Changes to a minibinder against a methylated-DNA–protein-cysteine methyltransferase

An arginine, set in a helix between a valine and an alanine, stood out in this site on methylated-DNA–[protein]-cysteine S-methyltransferase, a DNA repair protein from Actinomycetes. A tyrosine and further arginines lay nearby. The binder was a 93-residue miniprotein. Every structure and every change in binding described here came from a computer model's assessment of predicted interfaces, and none was measured.

Target sequence: MHSTITTPDGPFTIIADDRWVLASGWTADPKALGGLIHPRLRAGLQPTGAELVMRQAVEAVDAYYAGDVEAPSTVPVRQQSGPYRERAWETLRLVKPGNPVSYTEFAQRSGSPAAVRAAAGACARNAAALFVPCHRVLRADGTLGGFRYGPELKRRLLDRELR

Starting binder: QEELSDEEEIEAIAEYFRENFPEELKGFSEDDLEDLLRDSEKDPDLYPVFDAFRRRFREEGRDIERDVMADFLRFLLEGPEAEDAFLERYLNQ

Structure prediction before any mutation:
């Protein structure tokens, strides 16, 4: 099940099953977004049956833009990969708004302190933007690093979370 | 030479890492390693270094020096510092 809503940063699409958000991002294209979902999770998607999770997710995005920047952290999310990358995504969910971390700090929190590129890879492959807050990871020199939806949007999210 | 597809080659490299660097890869599965390799293949900033390591693995097979593969693994896990060490060593031969 997917839904597209309007935000101050443009259209935002959510893909969910009956229990979890599986993908999300600033796009109106649910097919491109669906391509980010692991095939085993994507195979379980249905056109209907996700109404409760979808309502929760949509309300959390609306609350985020209304100033409740913690609201997305409460939404159930699932992504599938290997054990390291899954732990890295779980670690990302613990990075609080207004307190971004460096890729080095994120690697340490993910359990492999030297593996900075592997940690950056988890950010790059995140299918569930905003709910898994990869925008909160920056380079050590204060520059933004990569972000699927562009550096201007990454900056706006970070600025919103400082308010 | 069409002995291995790109995907089969990635699987062979990941298997080499798992067999030869078990302590370094604590917490990483073969799937994690293959994903890191695919990410490097697809990223234009990483691809030149990834391709240099891949070509050397393809050419040397089991005769490849462990230090070269250790540099490849550090490139995958740690980033540009390992890349600089490989390029310095590789290009000055």

In the starting model, F28 and S29 in a binder loop lay against the target around P83 and Y84. From the binder's second helix, D32 hydrogen-bonded to the backbone of target Y84 and R85, D35 formed a salt bridge with R85, and D39 paired with R85 and R125. In its fourth helix, F75, L77 and E78 met the target stretch from A114 to A118, which included that prominent arginine, R117. Each variant was compared with its parent, the best design up to that point.

The first variant combined F28Y and F75Y, and predicted affinity fell sharply. Binder F28 had rested against target Y84, S112 and A118, while F75 had leaned on R117 and hydrogen-bonded to it through the backbone. With tyrosines in their place, the model could not position the binder reliably. An added hydroxyl needs room and a polar partner, which either site may have lacked.

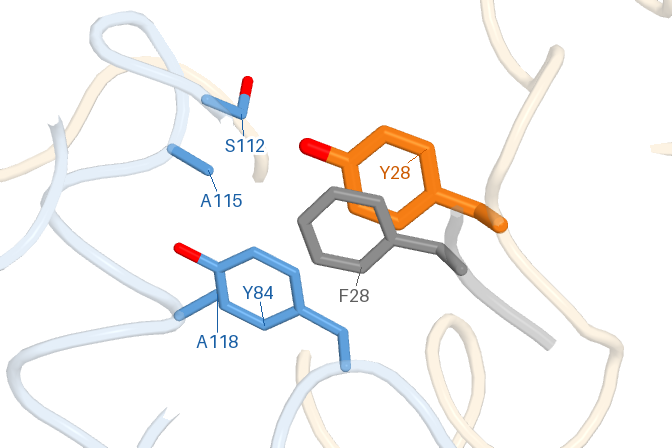
F28Y beside target Y84, S112, A115 and A118, with the old side chain in gray, the new one in orange and target residues in blue. Throughout, dashed lines are the polar contacts of just the one model drawn; a bond that most other predictions lack is treated as absent in the text.

F28H together with L46I also came out far behind in the prediction, and no dependable complex emerged. Histidine is smaller and more polar than phenylalanine, so it may have been a poor match for the surface between target Y84 and A118. L46, in the binder's third helix, had only grazed R117, but its share of the loss could not be separated.

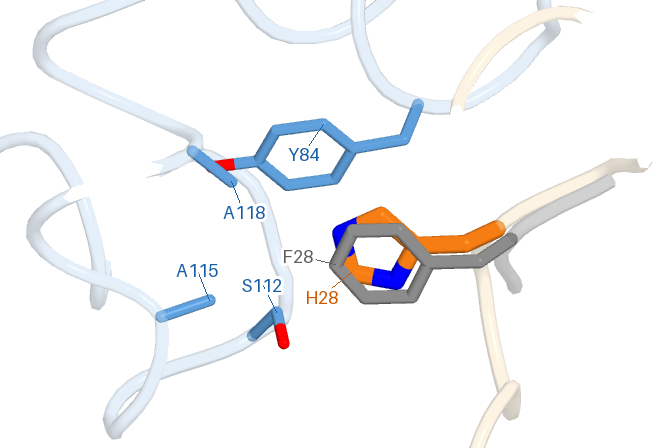
F28H with target Y84, S112, A115 and A118.

For G27L with L77E, the predicted effect was strongly negative. Binder G27, a loop residue, had lightly brushed target P83 and Y84. L77 had covered A115 and made backbone-to-backbone hydrogen bonds with V116, R117 and A118. The variant's placement was uncertain, but a charge against the methyl group of A115 could have been costly, as could a bulky side chain replacing a flexible glycine.

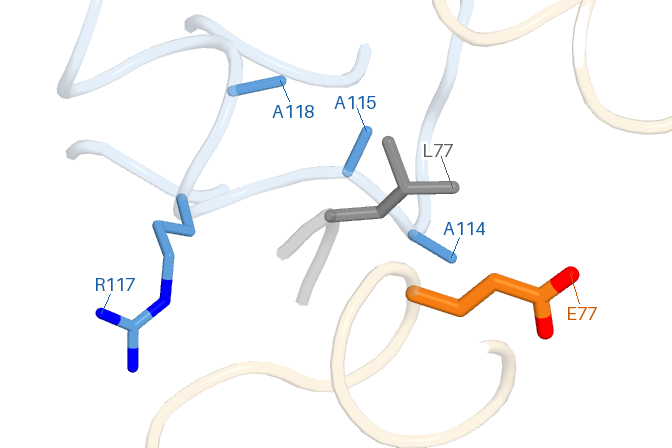
L77E laid onto the parent's pose, near target A114, A115, R117 and A118.

V49H and E59R came next, and predicted affinity rose. Both lay in the binder's third helix, and neither made a lasting target contact before or after. The binder shifted, however, and target R117 changed partners: it gained hydrogen bonds to the backbone of L36 and to S40, while F75 no longer leaned on it. Better hydrogen bonding around this arginine may have accounted for the gain, though the contacts did not show how either change brought it about. This variant became the parent.

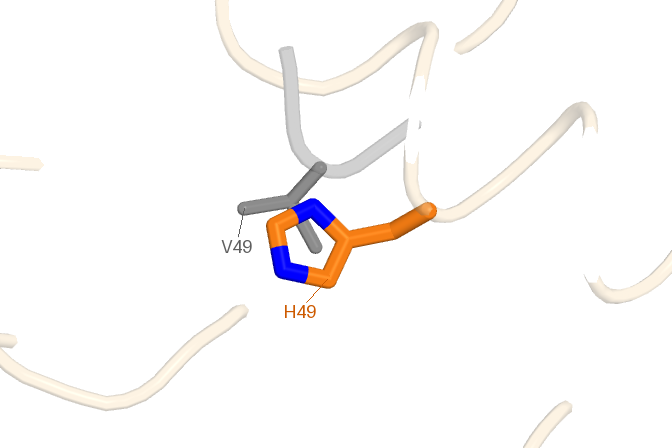
V49H, with no target residue close enough to be drawn.

K26S with E83L left predicted affinity about level. At binder loop position 26, serine skimmed target S112 just as lysine had. In the fifth helix, E83 had no regular target partner, whereas the leucine reached V116. Binder D84 also gained a backbone hydrogen bond to target R139, and L91 met C123. The wider interface brought no clear predicted benefit, and the changes were not kept.

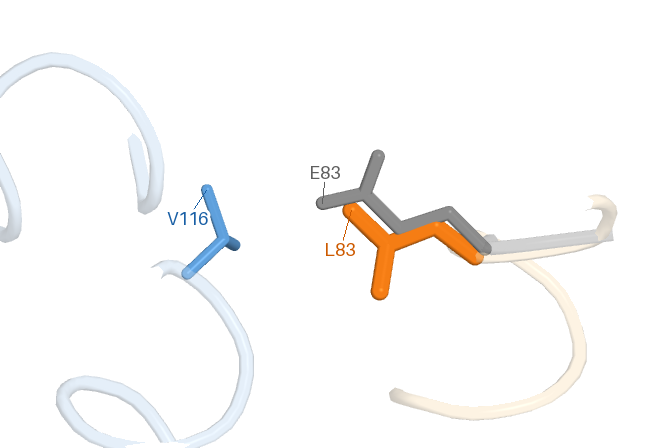
E83L next to target V116.

With L76E and E78Q, predicted affinity dropped steeply. In the binder's fourth helix, L76 had made slight contact with target R117 and E78 had lain against A114. The model found no convincing arrangement for the variant. An acid near an arginine can look attractive, but losing the leucine may have unsettled the segment carrying L77, and removing the charge at 78 may also have mattered.

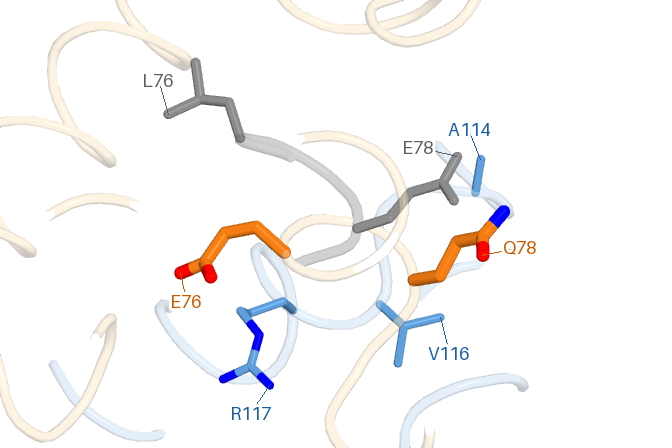
L76E and E78Q with target A114, V116 and R117.

L77R paired with L91E came out well behind the parent in the prediction, another large loss. The arginine at binder position 77 kept the backbone hydrogen bonds to target V116, R117 and A118, but the contact with A115 disappeared and the binder moved. Position 91 stayed clear of the target. Taken with the L77E variant, this suggested that position 77 needed a nonpolar side chain as well as its backbone bonds, although neither change was tested alone.

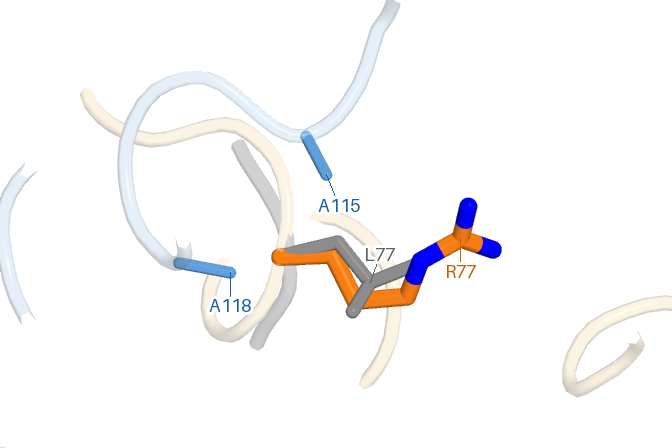
L77R near target A115 and A118.

D35E on its own was essentially neutral in the prediction. In this parent, binder D35 hydrogen-bonded to target S81 and lay against R85, but no longer made the salt bridge seen at the start. Glutamate, one methylene longer, kept those contacts and restored the salt bridge. The cost of ordering a more flexible side chain may have offset that attraction. The parent stayed as it was.

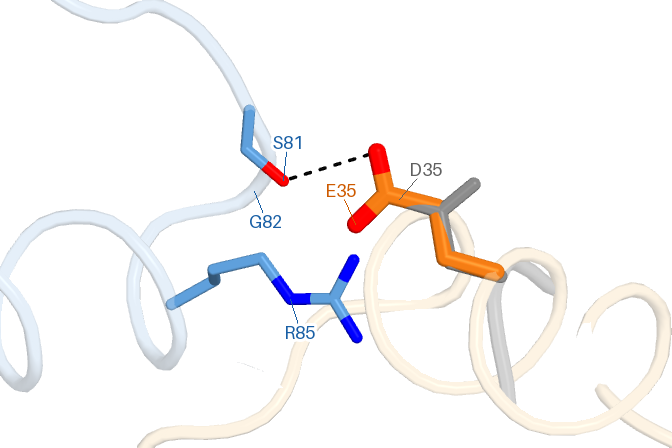
D35E with target S81, G82 and R85.

The predicted effect of F28V with D32Q was negative. Binder V28 left F28's place by target Y84, S112 and A118 and settled against A114 and A115. Q32 still touched Y84, now met A118 and hydrogen-bonded to S112, but lost the aspartate's contact with G82 and its bonds to the backbone of Y84 and R85. As the binder slid, D31 took over a bond to the Y84 backbone and met P83, and L36 came against R117. Meanwhile G27 lost its backbone bond to Y84, S29 left P83 and D35 left S81. The substitute contacts apparently did not repay what was lost.

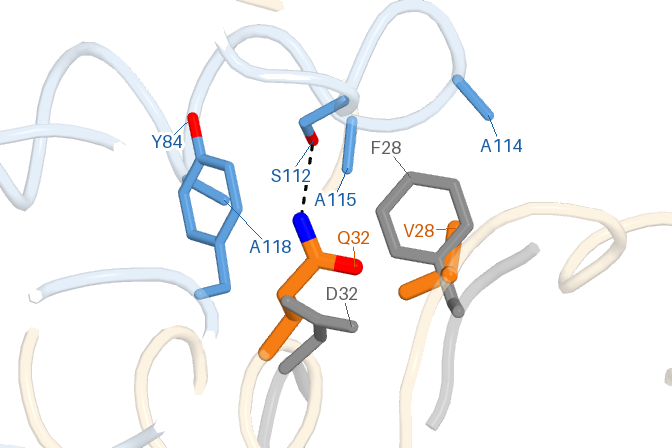
F28V and D32Q, with the old binder laid onto the new pose, near target Y84, S112, A114, A115 and A118.

D35Y, a single change, had a large negative predicted effect. It replaced the small acid beside target S81 and R85 with a bulky, neutral ring, and the model no longer settled on a binding mode. The loss of charge, crowding, or both could have been responsible.

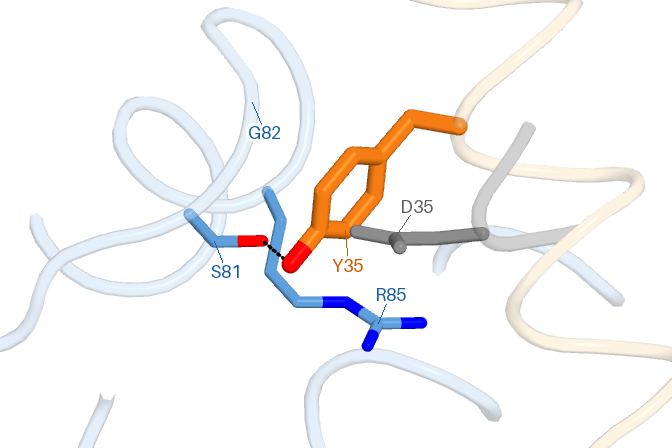
D35Y with target S81, G82 and R85.

Under D35K, predicted affinity likewise fell a long way. No trustworthy pose was obtained, but lysine would have brought a positive charge toward target R85 where aspartate had offered a negative one. With glutamate tolerated and tyrosine not, the simplest reading was that binder position 35 needed an acid.

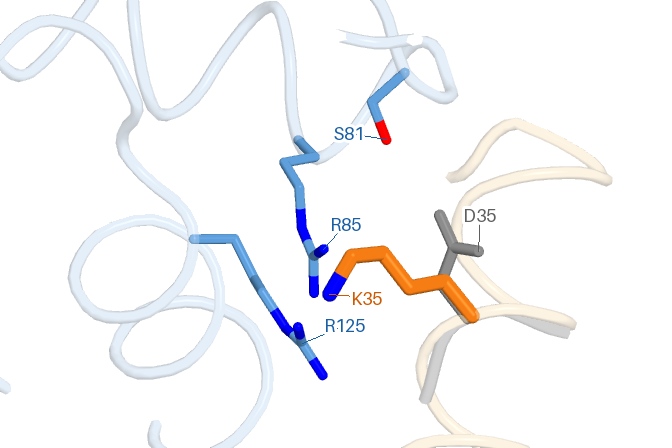
D35K laid onto the parent's pose, near target S81, R85 and R125.

S29G combined with D35E came out ahead in the prediction. Binder E35 again kept the contacts with target S81 and R85 and added the salt bridge, while glycine at 29 only brushed the P83 that serine had rested on. Since D35E alone had been neutral in the same parent, the gain pointed to S29G or to the pairing. Glycine may have let the loop adopt a less strained shape. Both changes were carried forward in the new parent.

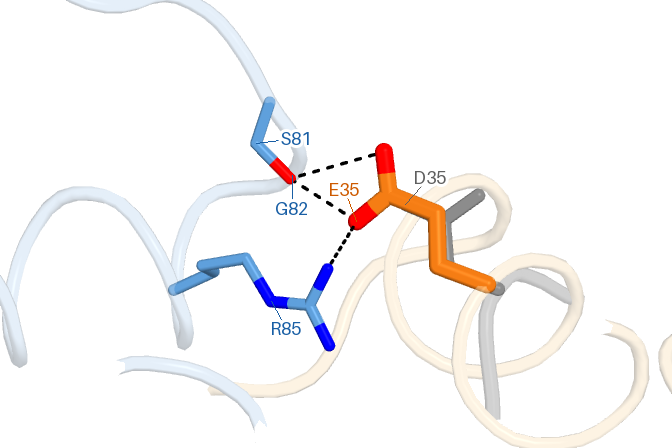
D35E alongside target S81, G82 and R85.

D32W lowered predicted affinity drastically. Binder D32 had tucked against target G82 and Y84 and accepted hydrogen bonds from the backbone of Y84 and R85, a role well suited to a short carboxylate at the start of a helix. Tryptophan could not accept those bonds and was probably too large for the space. The resulting complex was too uncertain to interpret.

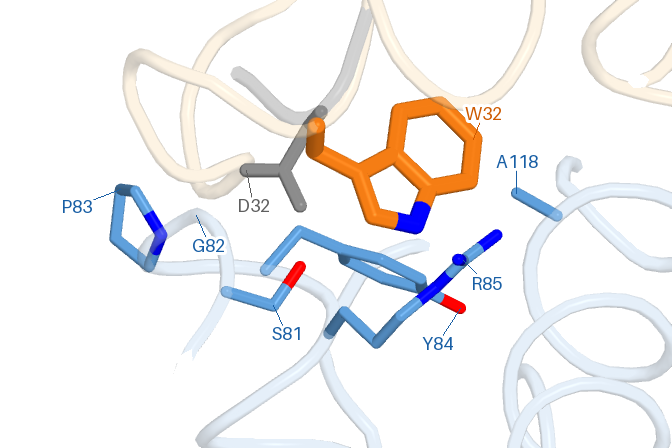
D32W laid onto the parent's pose, among target S81, G82, P83, Y84, R85 and A118.

G27D with L87R came out behind in the prediction. Binder G27 had made a backbone-to-backbone hydrogen bond with target Y84, and the aspartate bonded to S112 instead. Position 87, in the fifth helix, had no stable target contact in either form. The binder shifted, bringing D39 against R125 and L46 and Y47 into new contacts with R117, but E35 stopped resting on R85, S40 lost its bond to R117 and L77 left A115. As with G27L, a side chain at 27 may have disturbed the loop, though both variants carried a second change.

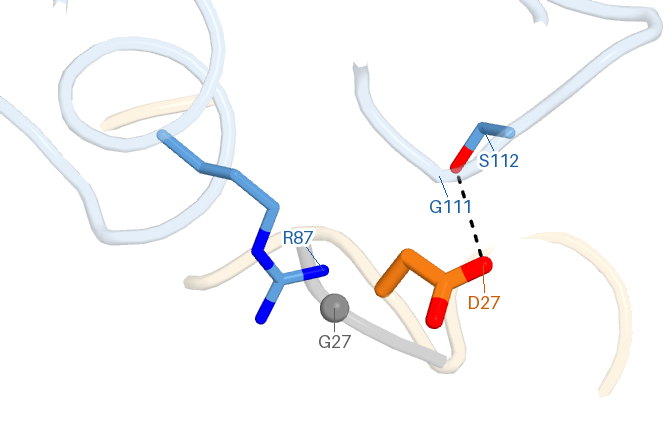
G27D near target R87, G111 and S112.

The predicted effect of D32M was heavily negative, and the binder's position could not be established. Methionine is slimmer and more flexible than tryptophan, yet it is also a poor partner for the backbone NH groups of target Y84 and R85. The glutamine, tryptophan and methionine variants all fitted the inference that binder position 32 depended on aspartate's short reach and negative charge.

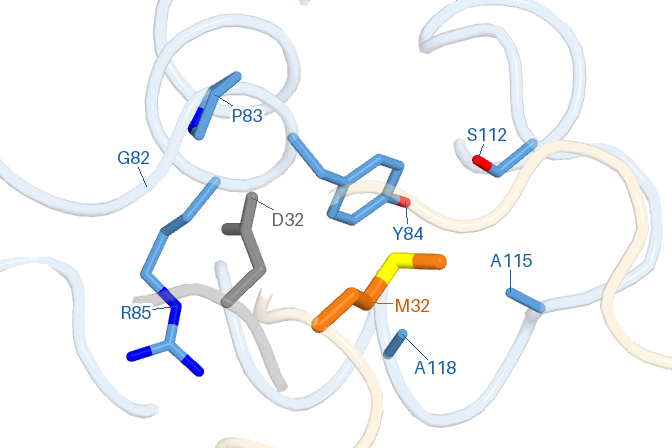
D32M among target G82, P83, Y84, R85, S112, A115 and A118.

R18V raised predicted affinity, and the change was kept. The position lay in the binder's first helix, where neither arginine nor valine touched the target consistently, so the contacts did not explain the gain. Removing a positive charge may have helped against an arginine-rich site, but that remained a guess.

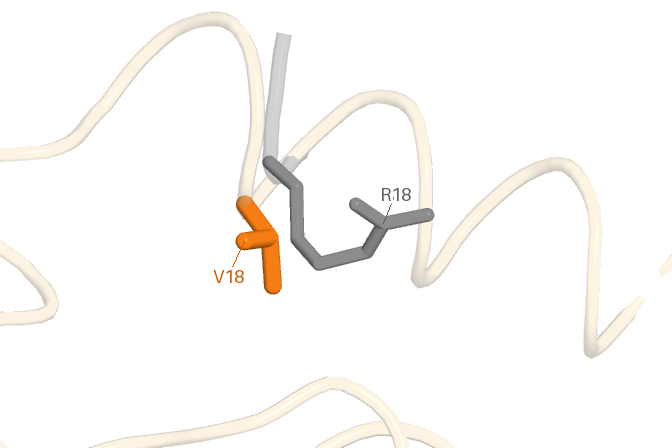
R18V, with no target residue near enough to be shown.

That variant was the best design overall, and it came out far ahead of the start in the prediction, with a confidently modelled interface. It carried R18V, S29G, D35E, V49H and E59R.

Final binder: QEELSDEEEIEAIAEYFVENFPEELKGFGEDDLEELLRDSEKDPDLYPHFDAFRRRFRREGRDIERDVMADFLRFLLEGPEAEDAFLERYLNQ

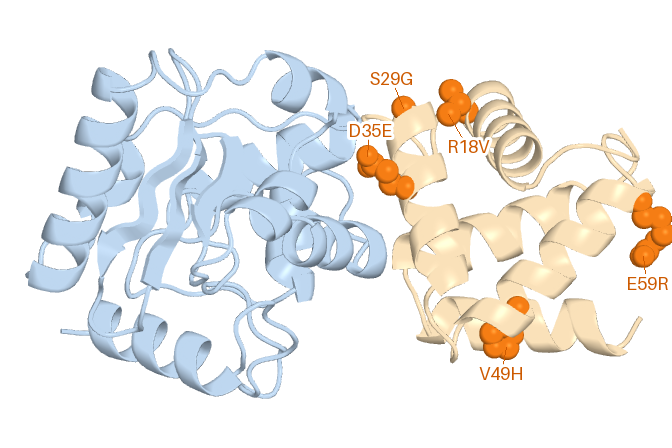
The final complex, with the target in pale blue, the binder in pale orange and side chains that differ from the start as orange spheres.

The predictions favored a binder that met target R85 and its surroundings with acids: aspartate at 32 for the backbone of Y84 and R85, aspartate or glutamate at 35 for S81 and R85, and D39, never varied, between R85 and R125. They favored designs that kept phenylalanine at 28 against Y84, S112 and A118, and leucine at 77 over A115 with its backbone bonded to V116 through A118, though the evidence for both came from paired changes. In the best model, glycines at 27 and 29 flanked F28 and E78 lay on A114, while target R117 was held by hydrogen bonds from S40 and the backbones of L36 and L76, with L46 alongside.

The changes to avoid, by these predictions, were larger neutral residues at 32 and an aromatic or basic residue at 35, and, less certainly, a charge at 77, a side chain at 27, or replacements at 28, 75, 76 and 78. Extra contacts alone did not ensure higher predicted affinity, and some of the predicted gains came from positions away from the target, with the core of the interface left in place.